# A minibinder against a Rotaria repeat protein, mutation by mutation

The starting design was a helical minibinder of 84 residues that sat with its third and fourth helices against the target, a pentatricopeptide repeat-containing protein from Rotaria. Every structure and binding outcome here is a prediction, with no experimental measurement behind it.

The target sequence, possibly one domain of the protein: MSITLTITNKSNYIYATMLKGLISNNMPTKVLDLFDEMNIEPNQAILAVLFSACSQVGNDRAMKIGRKLLNQMPKNFLNDNKLLTSAINMLMRFGDVRSAENLFQMIQKRT

The starting design: SEDERIVGKAIDDFFSKLGKAKTSKEKLAVLDDLLKELEKLSIKQIKMFPRFFARKSASSGVDVPNNILGRILEFLIDKVRASQ

This is the structural model for those sequences.
């Protein structure tokens, strides 16, 4: 494992912890602001926090960010049940019941 | 259908109890009750649950905390994947 790879993994852990702290302190808008300033590709843990922040903020900006992240992320990330849960929860909070159901139905077809 | 009646009753009971719960401990107890009922459901009933739950959530005016909704969804997803 290279030193660069080790540092990158530690940085994602630190960012995920910071973002989870902001959510715990009822600061979901700051989560989205901090992510806009971050210049990293989010891993599954960071994505789950971002989806949670989008669902809590629930305005037009949050919906745009959340849908963009969902569309752009690698599809195999949805094999992570916690991330899939966060994505479906976000869509339900947006009032997009049809997209939430479609996403849930996709796991029934993949096996 | 009988499947829809069973699923609908579990959902109606959940929202009724959640609307009366005042503390986080009480709300977690309501979640535990629902999860026990979900354990009894067939896979067909589990697969239809999200649609009926979302409809009831939209009409009820009862707020479902994000952590509780997440726990419910995680259970449903785990159950469906385990059946496949």

Along binder helix 4, L69, L73, L76, I77 and V80 covered a largely nonpolar stretch of the target that included I88, M92, F104 and I107. Near the start of that helix, binder D63, V64 and N66 gathered around target R93. At its far end, binder D78 and R81 met target N81. Helix 3 lay alongside, contributing K47, P50, R51 and A54.

Each mutant was built on the working design, meaning the best one so far, and compared with it.

## Helix 4 and the neighboring salt bridges

The first mutant combined K22D, L73Y and R81N, and it ranked worse than the start. Binder K22 lay in a loop with no lasting target contact, but L73 had rested against target T85, I88, N89 and M92. Binder R81 had hydrogen-bonded to target N81 and the backbone of L78 and N79, while leaning on I107. The mutant could not be placed reliably on the target, and no single mutation could be blamed.

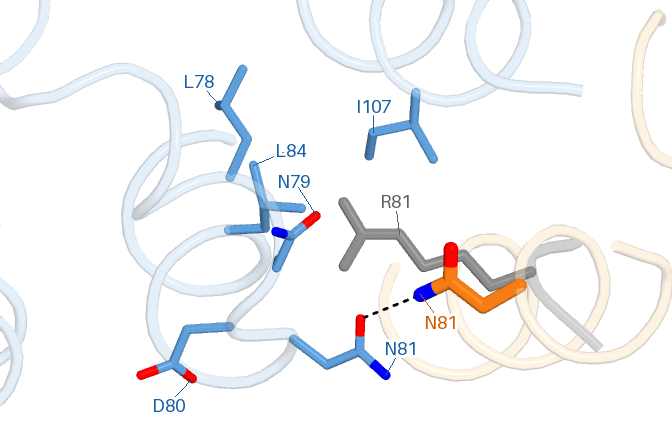
Binder R81N near target L78, N79, N81 and I107, with the old side chain in gray, the new one in orange and target residues in blue. Dashes in these pictures mark polar contacts in a single prediction; only those that persist from model to model count as bonds in the text.

Pairing R81N with N66S also weakened the modelled interaction. Binder N66 had made a hydrogen bond to target R93, so this mutant shortened a polar side chain at each end of helix 4. Its position on the target was uncertain. Asparagine may lack the reach for arginine's hydrogen bonds, though R81N was never tested alone.

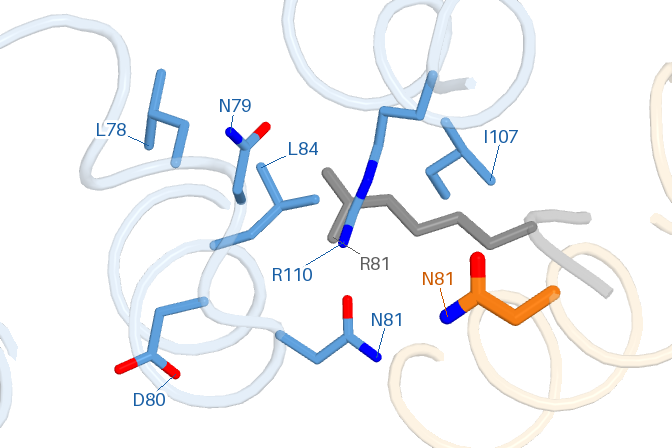
Binder R81N beside target L78, N79, N81, I107 and R110.

With L73P and L76P, the design ranked far lower. Binder L73 had sat in the middle of the interface and L76 against target F104, and no dependable pose emerged without them. Proline cannot donate the backbone hydrogen bond a helix needs, so two so close together probably distorted helix 4 as well as removing nonpolar contact.

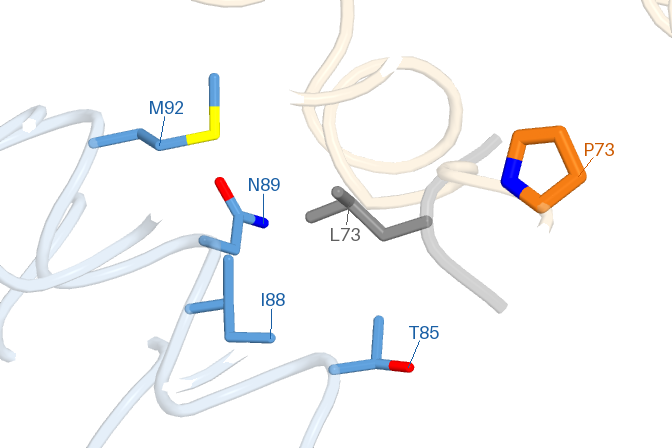
Binder L73P, laid onto the earlier design's pose, with target T85, I88, N89 and M92.

On helix 3, the single mutation R51N ranked worse. The arginine had lain against target E101 and formed a salt bridge with it. Asparagine is shorter and neutral, so losing that pairing is a likely explanation, although the mutant's own contacts could not be established.

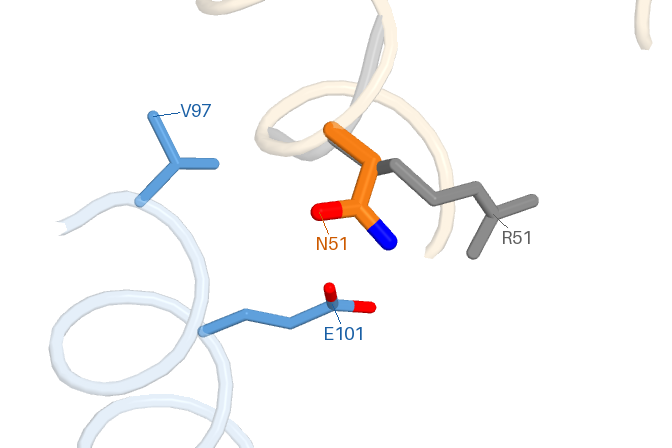
Binder R51N, overlaid on the earlier pose, near target V97 and E101.

N66D left the ranking about where it was. The hydrogen bond from binder position 66 to target R93 became a salt bridge. Binder D63 already paired with that arginine, which may be why a second negative charge added little. The mutation was not kept.

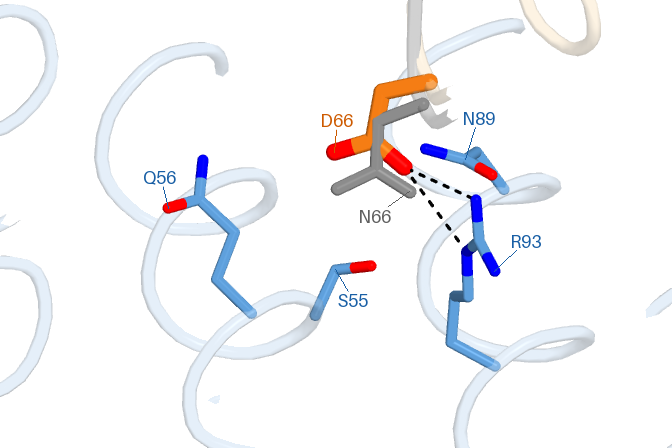
Binder N66D among target S55, Q56, N89 and R93.

Next came L73Y, I77F and D78L together, and the modelled interaction got weaker. Binder I77 had nestled among target N81, L84, T85, F104 and I107, one helical turn from L73, while D78 had hydrogen-bonded to target N81. The mutant had no clear placement. Crowding by the added rings or loss of the polar contact could have been responsible, but the effects could not be separated.

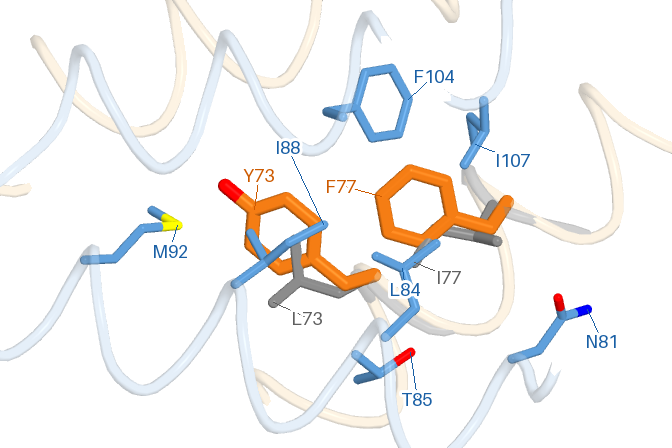
Binder I77F and L73Y, laid onto the earlier pose, with target L84, T85, I88, M92, F104 and I107.

R51Q ranked lower too. Glutamine reaches farther than asparagine, yet it likewise gave no trustworthy pose. Both neutral replacements suggested that, in the starting design, the positive charge facing target E101 mattered.

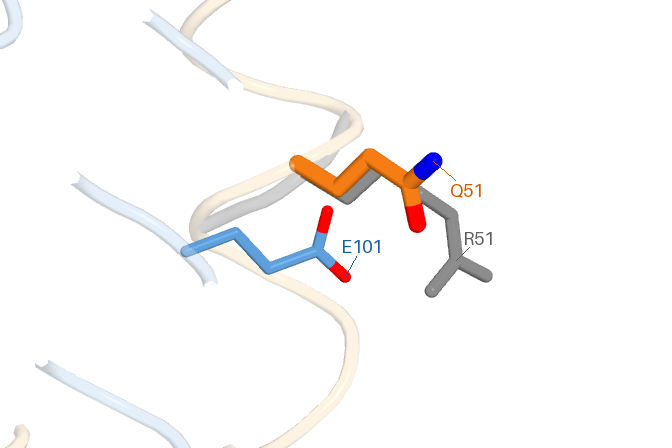
Binder R51Q, superimposed on the earlier pose, opposite target E101.

A mutant carrying N66W and L73S ranked worse. It put a bulky ring where binder N66 had bonded to target R93, and a small hydroxyl group where L73 had covered target I88 and M92. Uncovering that nonpolar surface is a plausible cost, but with two mutations and an unsettled pose, the cause stayed open.

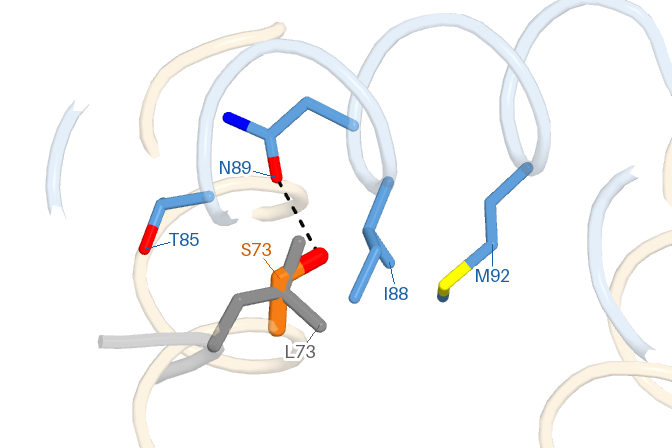
Binder L73S facing target T85, I88, N89 and M92.

## Outlying positions and the far end of helix 4

D32E with S57A made no appreciable difference to the ranking. Neither binder position, on helix 2 and helix 3 respectively, held a consistent contact with the target before or after. These mild substitutions were not carried forward.

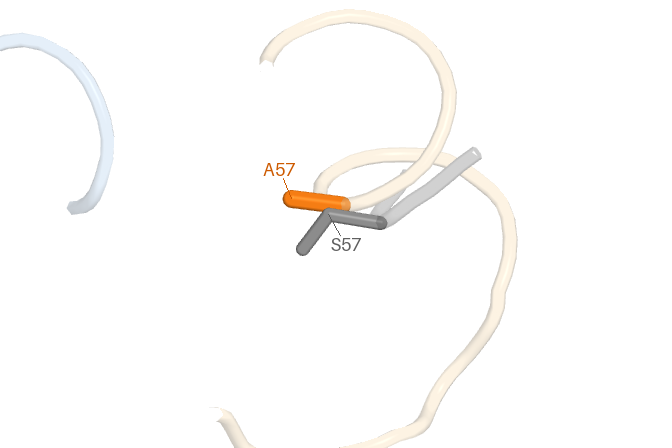
Binder S57A, with no target residue close enough to be drawn.

The modelled interaction got weaker with I77L and R81Y. Both original binder residues had touched target N81 and I107, and the mutant could not be positioned with confidence. Leucine branches differently from isoleucine, and tyrosine cannot reproduce arginine's spread of hydrogen bond donors, so either might have disturbed this end of the interface.

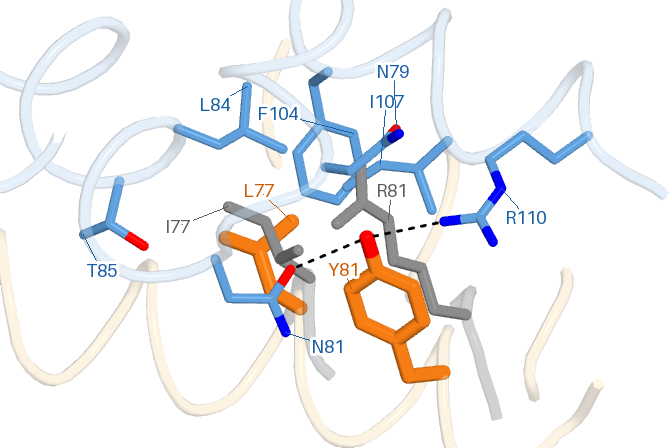
Binder I77L and R81Y with target N79, N81, L84, T85, F104 and I107.

Combining K47A with D78Q lowered the ranking. Binder K47 had leaned on target Q108, and D78 had bonded to target N81. Alanine removes most of the lysine side chain, while glutamine changes both the length and the charge of aspartate. No reliable pose was available to show which mattered, and the starting design remained the working design.

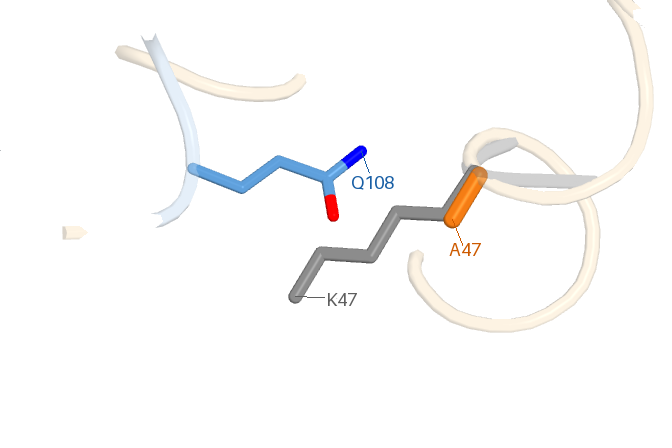
Binder K47A, laid onto the earlier pose, beside target Q108.

## Around target N89 and the binder's tail

L69S ranked better and became the working design. The leucine had rested against target N89 and M92, whereas the serine formed a hydrogen bond with N89. Elsewhere, binder L73 lost contact with target T85, and binder R81 came close to the similarly charged target R110. A small polar side chain apparently suited position 69 well enough to outweigh those shifts.

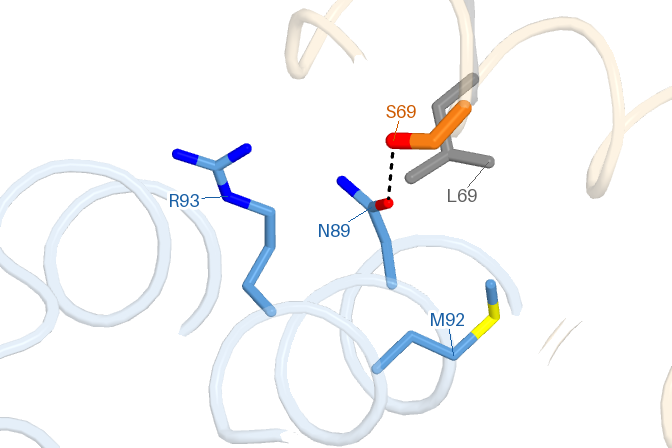
Binder L69S next to target N89, M92 and R93.

Changing the same position again, S69H, weakened the modelled interaction. Histidine kept a hydrogen bond to target N89 and added contact with M92, but binder F53 lost its own contact with that methionine. The hydrogen bond alone therefore did not explain serine's advantage. Since leucine and histidine both ranked below it, small size probably counted, and S69 stayed.

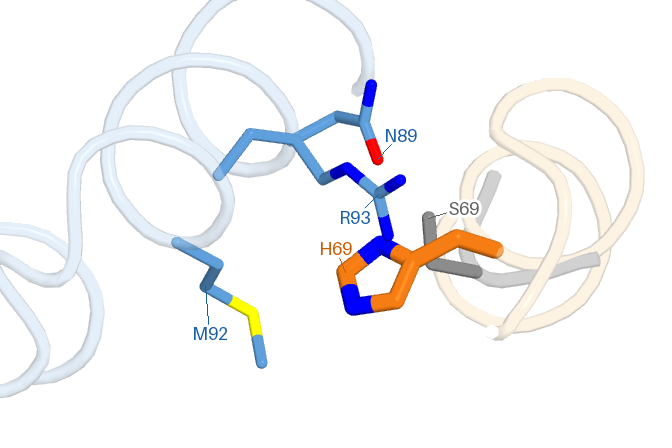
Binder S69H with target N89, M92 and R93.

The pair D78H and Q84R ranked below the working design. Histidine only grazed target N81, aspartate's hydrogen bond partner. At the binder's tail, Q84 had bonded to the backbone of target I107, while the new arginine lay against target R110. The lost hydrogen bonds and the neighboring positive charges could each have contributed.

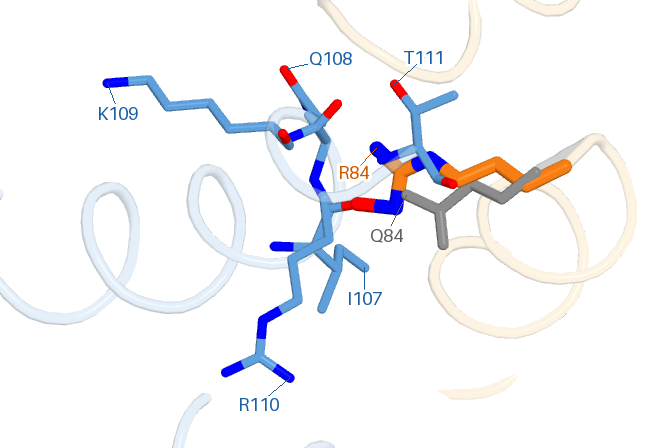
Binder Q84R alongside target I107, Q108, K109, R110 and T111.

## The target surface around I88, M92 and F104

With M48I and P50F, the design ranked far higher, and both mutations were carried forward. Binder position 48 had no persistent target contact in either form. P50 had touched only target F104, but phenylalanine reached I88, A100, E101 and F104. The surroundings adjusted too: binder R55 gained a salt bridge to target E101, binder R51 stopped resting on E101, and binder A54 left target V97. Binder R81 was also no longer close to target R110.

An aromatic ring filling a mostly nonpolar patch is the most direct explanation, and removing proline may have helped helix 3. Neither mutation was tested alone, however, so the gain belonged to the pair.

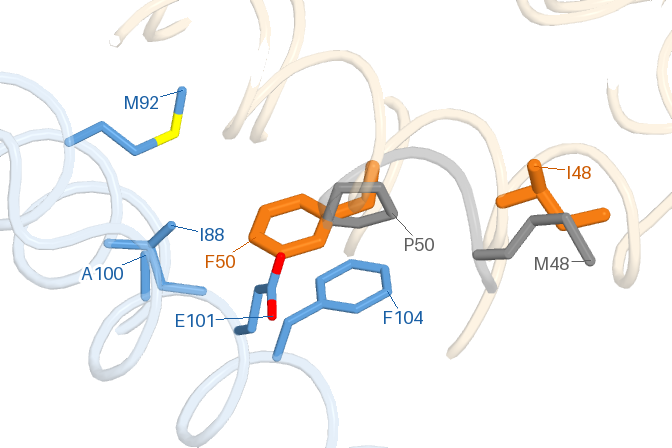
Binder P50F and M48I, with target I88, M92, A100, E101 and F104.

S57Q, N66I and L73Y together made the modelled interaction stronger, giving a new working design. Binder Q57 settled against target M92, which serine had only brushed. Binder N66 had by now been hydrogen-bonding to target N89; isoleucine bonded to N89 through its backbone and also contacted target S55, Q56 and R93. Binder Y73 retained leucine's contacts with target I88, N89 and M92.

Nearby, binder G70 gained a backbone hydrogen bond to target N89, and binder I77 and V80 picked up target I88 and F104 respectively, while binder F53 lost target M92. Helix 4 may have seated more snugly overall. L73Y had appeared in two lower-ranking mutants, a reminder that a combination's result need not apply to each member.

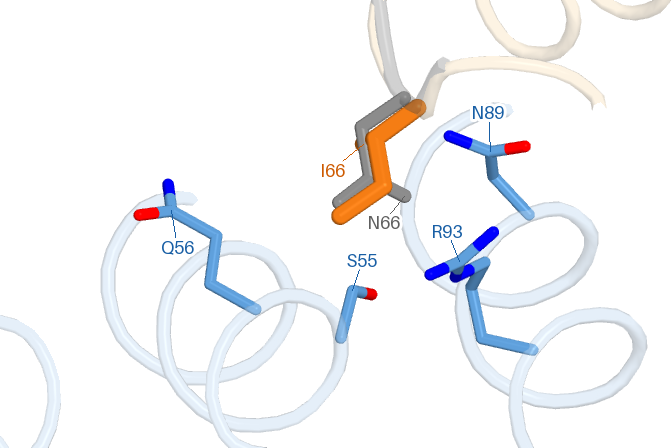
Binder N66I surrounded by target S55, Q56, N89 and R93.

E74Q ranked about level with the working design. Glutamate had touched target T85, and glutamine kept that contact, added a hydrogen bond to it and reached target K82. The extra contacts brought no clear benefit, for reasons the pose did not reveal, so E74 was retained.

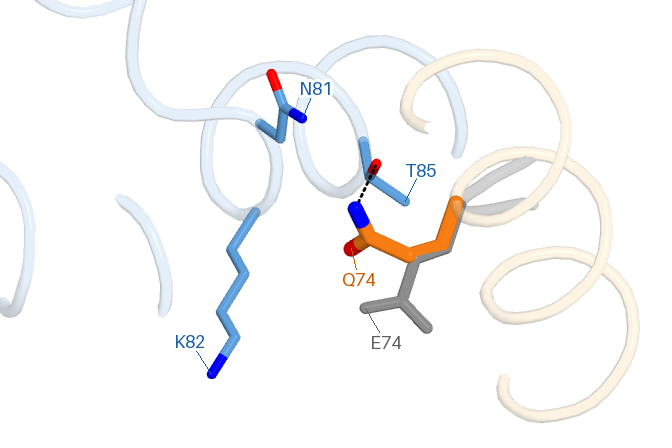
Binder E74Q near target N81, K82 and T85.

The combination of S69Y, L76N and R81Y ranked far worse. It replaced the small serine bonded to target N89 with a large ring, put a polar residue where binder L76 had skimmed target F104, and removed the arginine that bonded to target L78, N79 and N81. No convincing placement was found. The result fitted the apparent preference for a small residue at position 69 and the earlier losses involving R81, without isolating either.

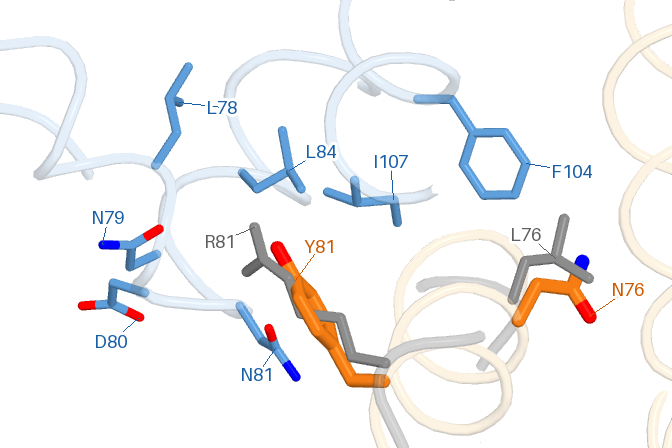
Binder R81Y and L76N, laid onto the earlier pose, with target L78, N79, N81, F104 and I107.

## The interface as a whole

The best design overall carried M48I, P50F, S57Q, N66I, L69S and L73Y. It ranked far better than the start, and its interface was predicted with confidence.

Its sequence: SEDERIVGKAIDDFFSKLGKAKTSKEKLAVLDDLLKELEKLSIKQIKIFFRFFARKQASSGVDVPINISGRIYEFLIDKVRASQ

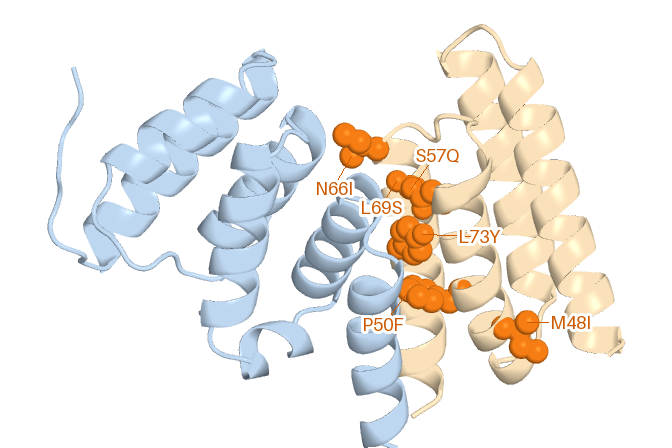
The final complex, with the target in pale blue, the binder in pale orange and side chains that differ from the start as orange spheres.

The predictions favored a binder that covered the target's nonpolar surface at I88, M92, F104 and I107. In the best design, aromatic F50 and Y73 shared that job with aliphatic A54, I77 and V80, while Q57 lay against target M92 and I66 extended the interface toward target S55 and Q56. The new residues among these arrived in groups, so their individual contributions remained uncertain. The clearest single improvement was at binder position 69, where small, polar serine facing target N89 outranked both leucine and histidine.

Around that core, the favored designs kept polar partners for the target: acidic D63 for target R93, a helix 3 arginine for target E101, and D78 and the long, hydrogen-donating R81 for the target stretch from L78 to N81. Every mutant that replaced binder D78 or R81 ranked lower, though always with other mutations present.

The predictions argued against prolines within helix 4, bulky side chains at position 69, and neutral replacements for R51 while it was the salt bridge partner of target E101. They gave no clear reward for simply adding a salt bridge at binder position 66 or a hydrogen bond at 74, and most favored broader nonpolar coverage with the polar anchors left in place.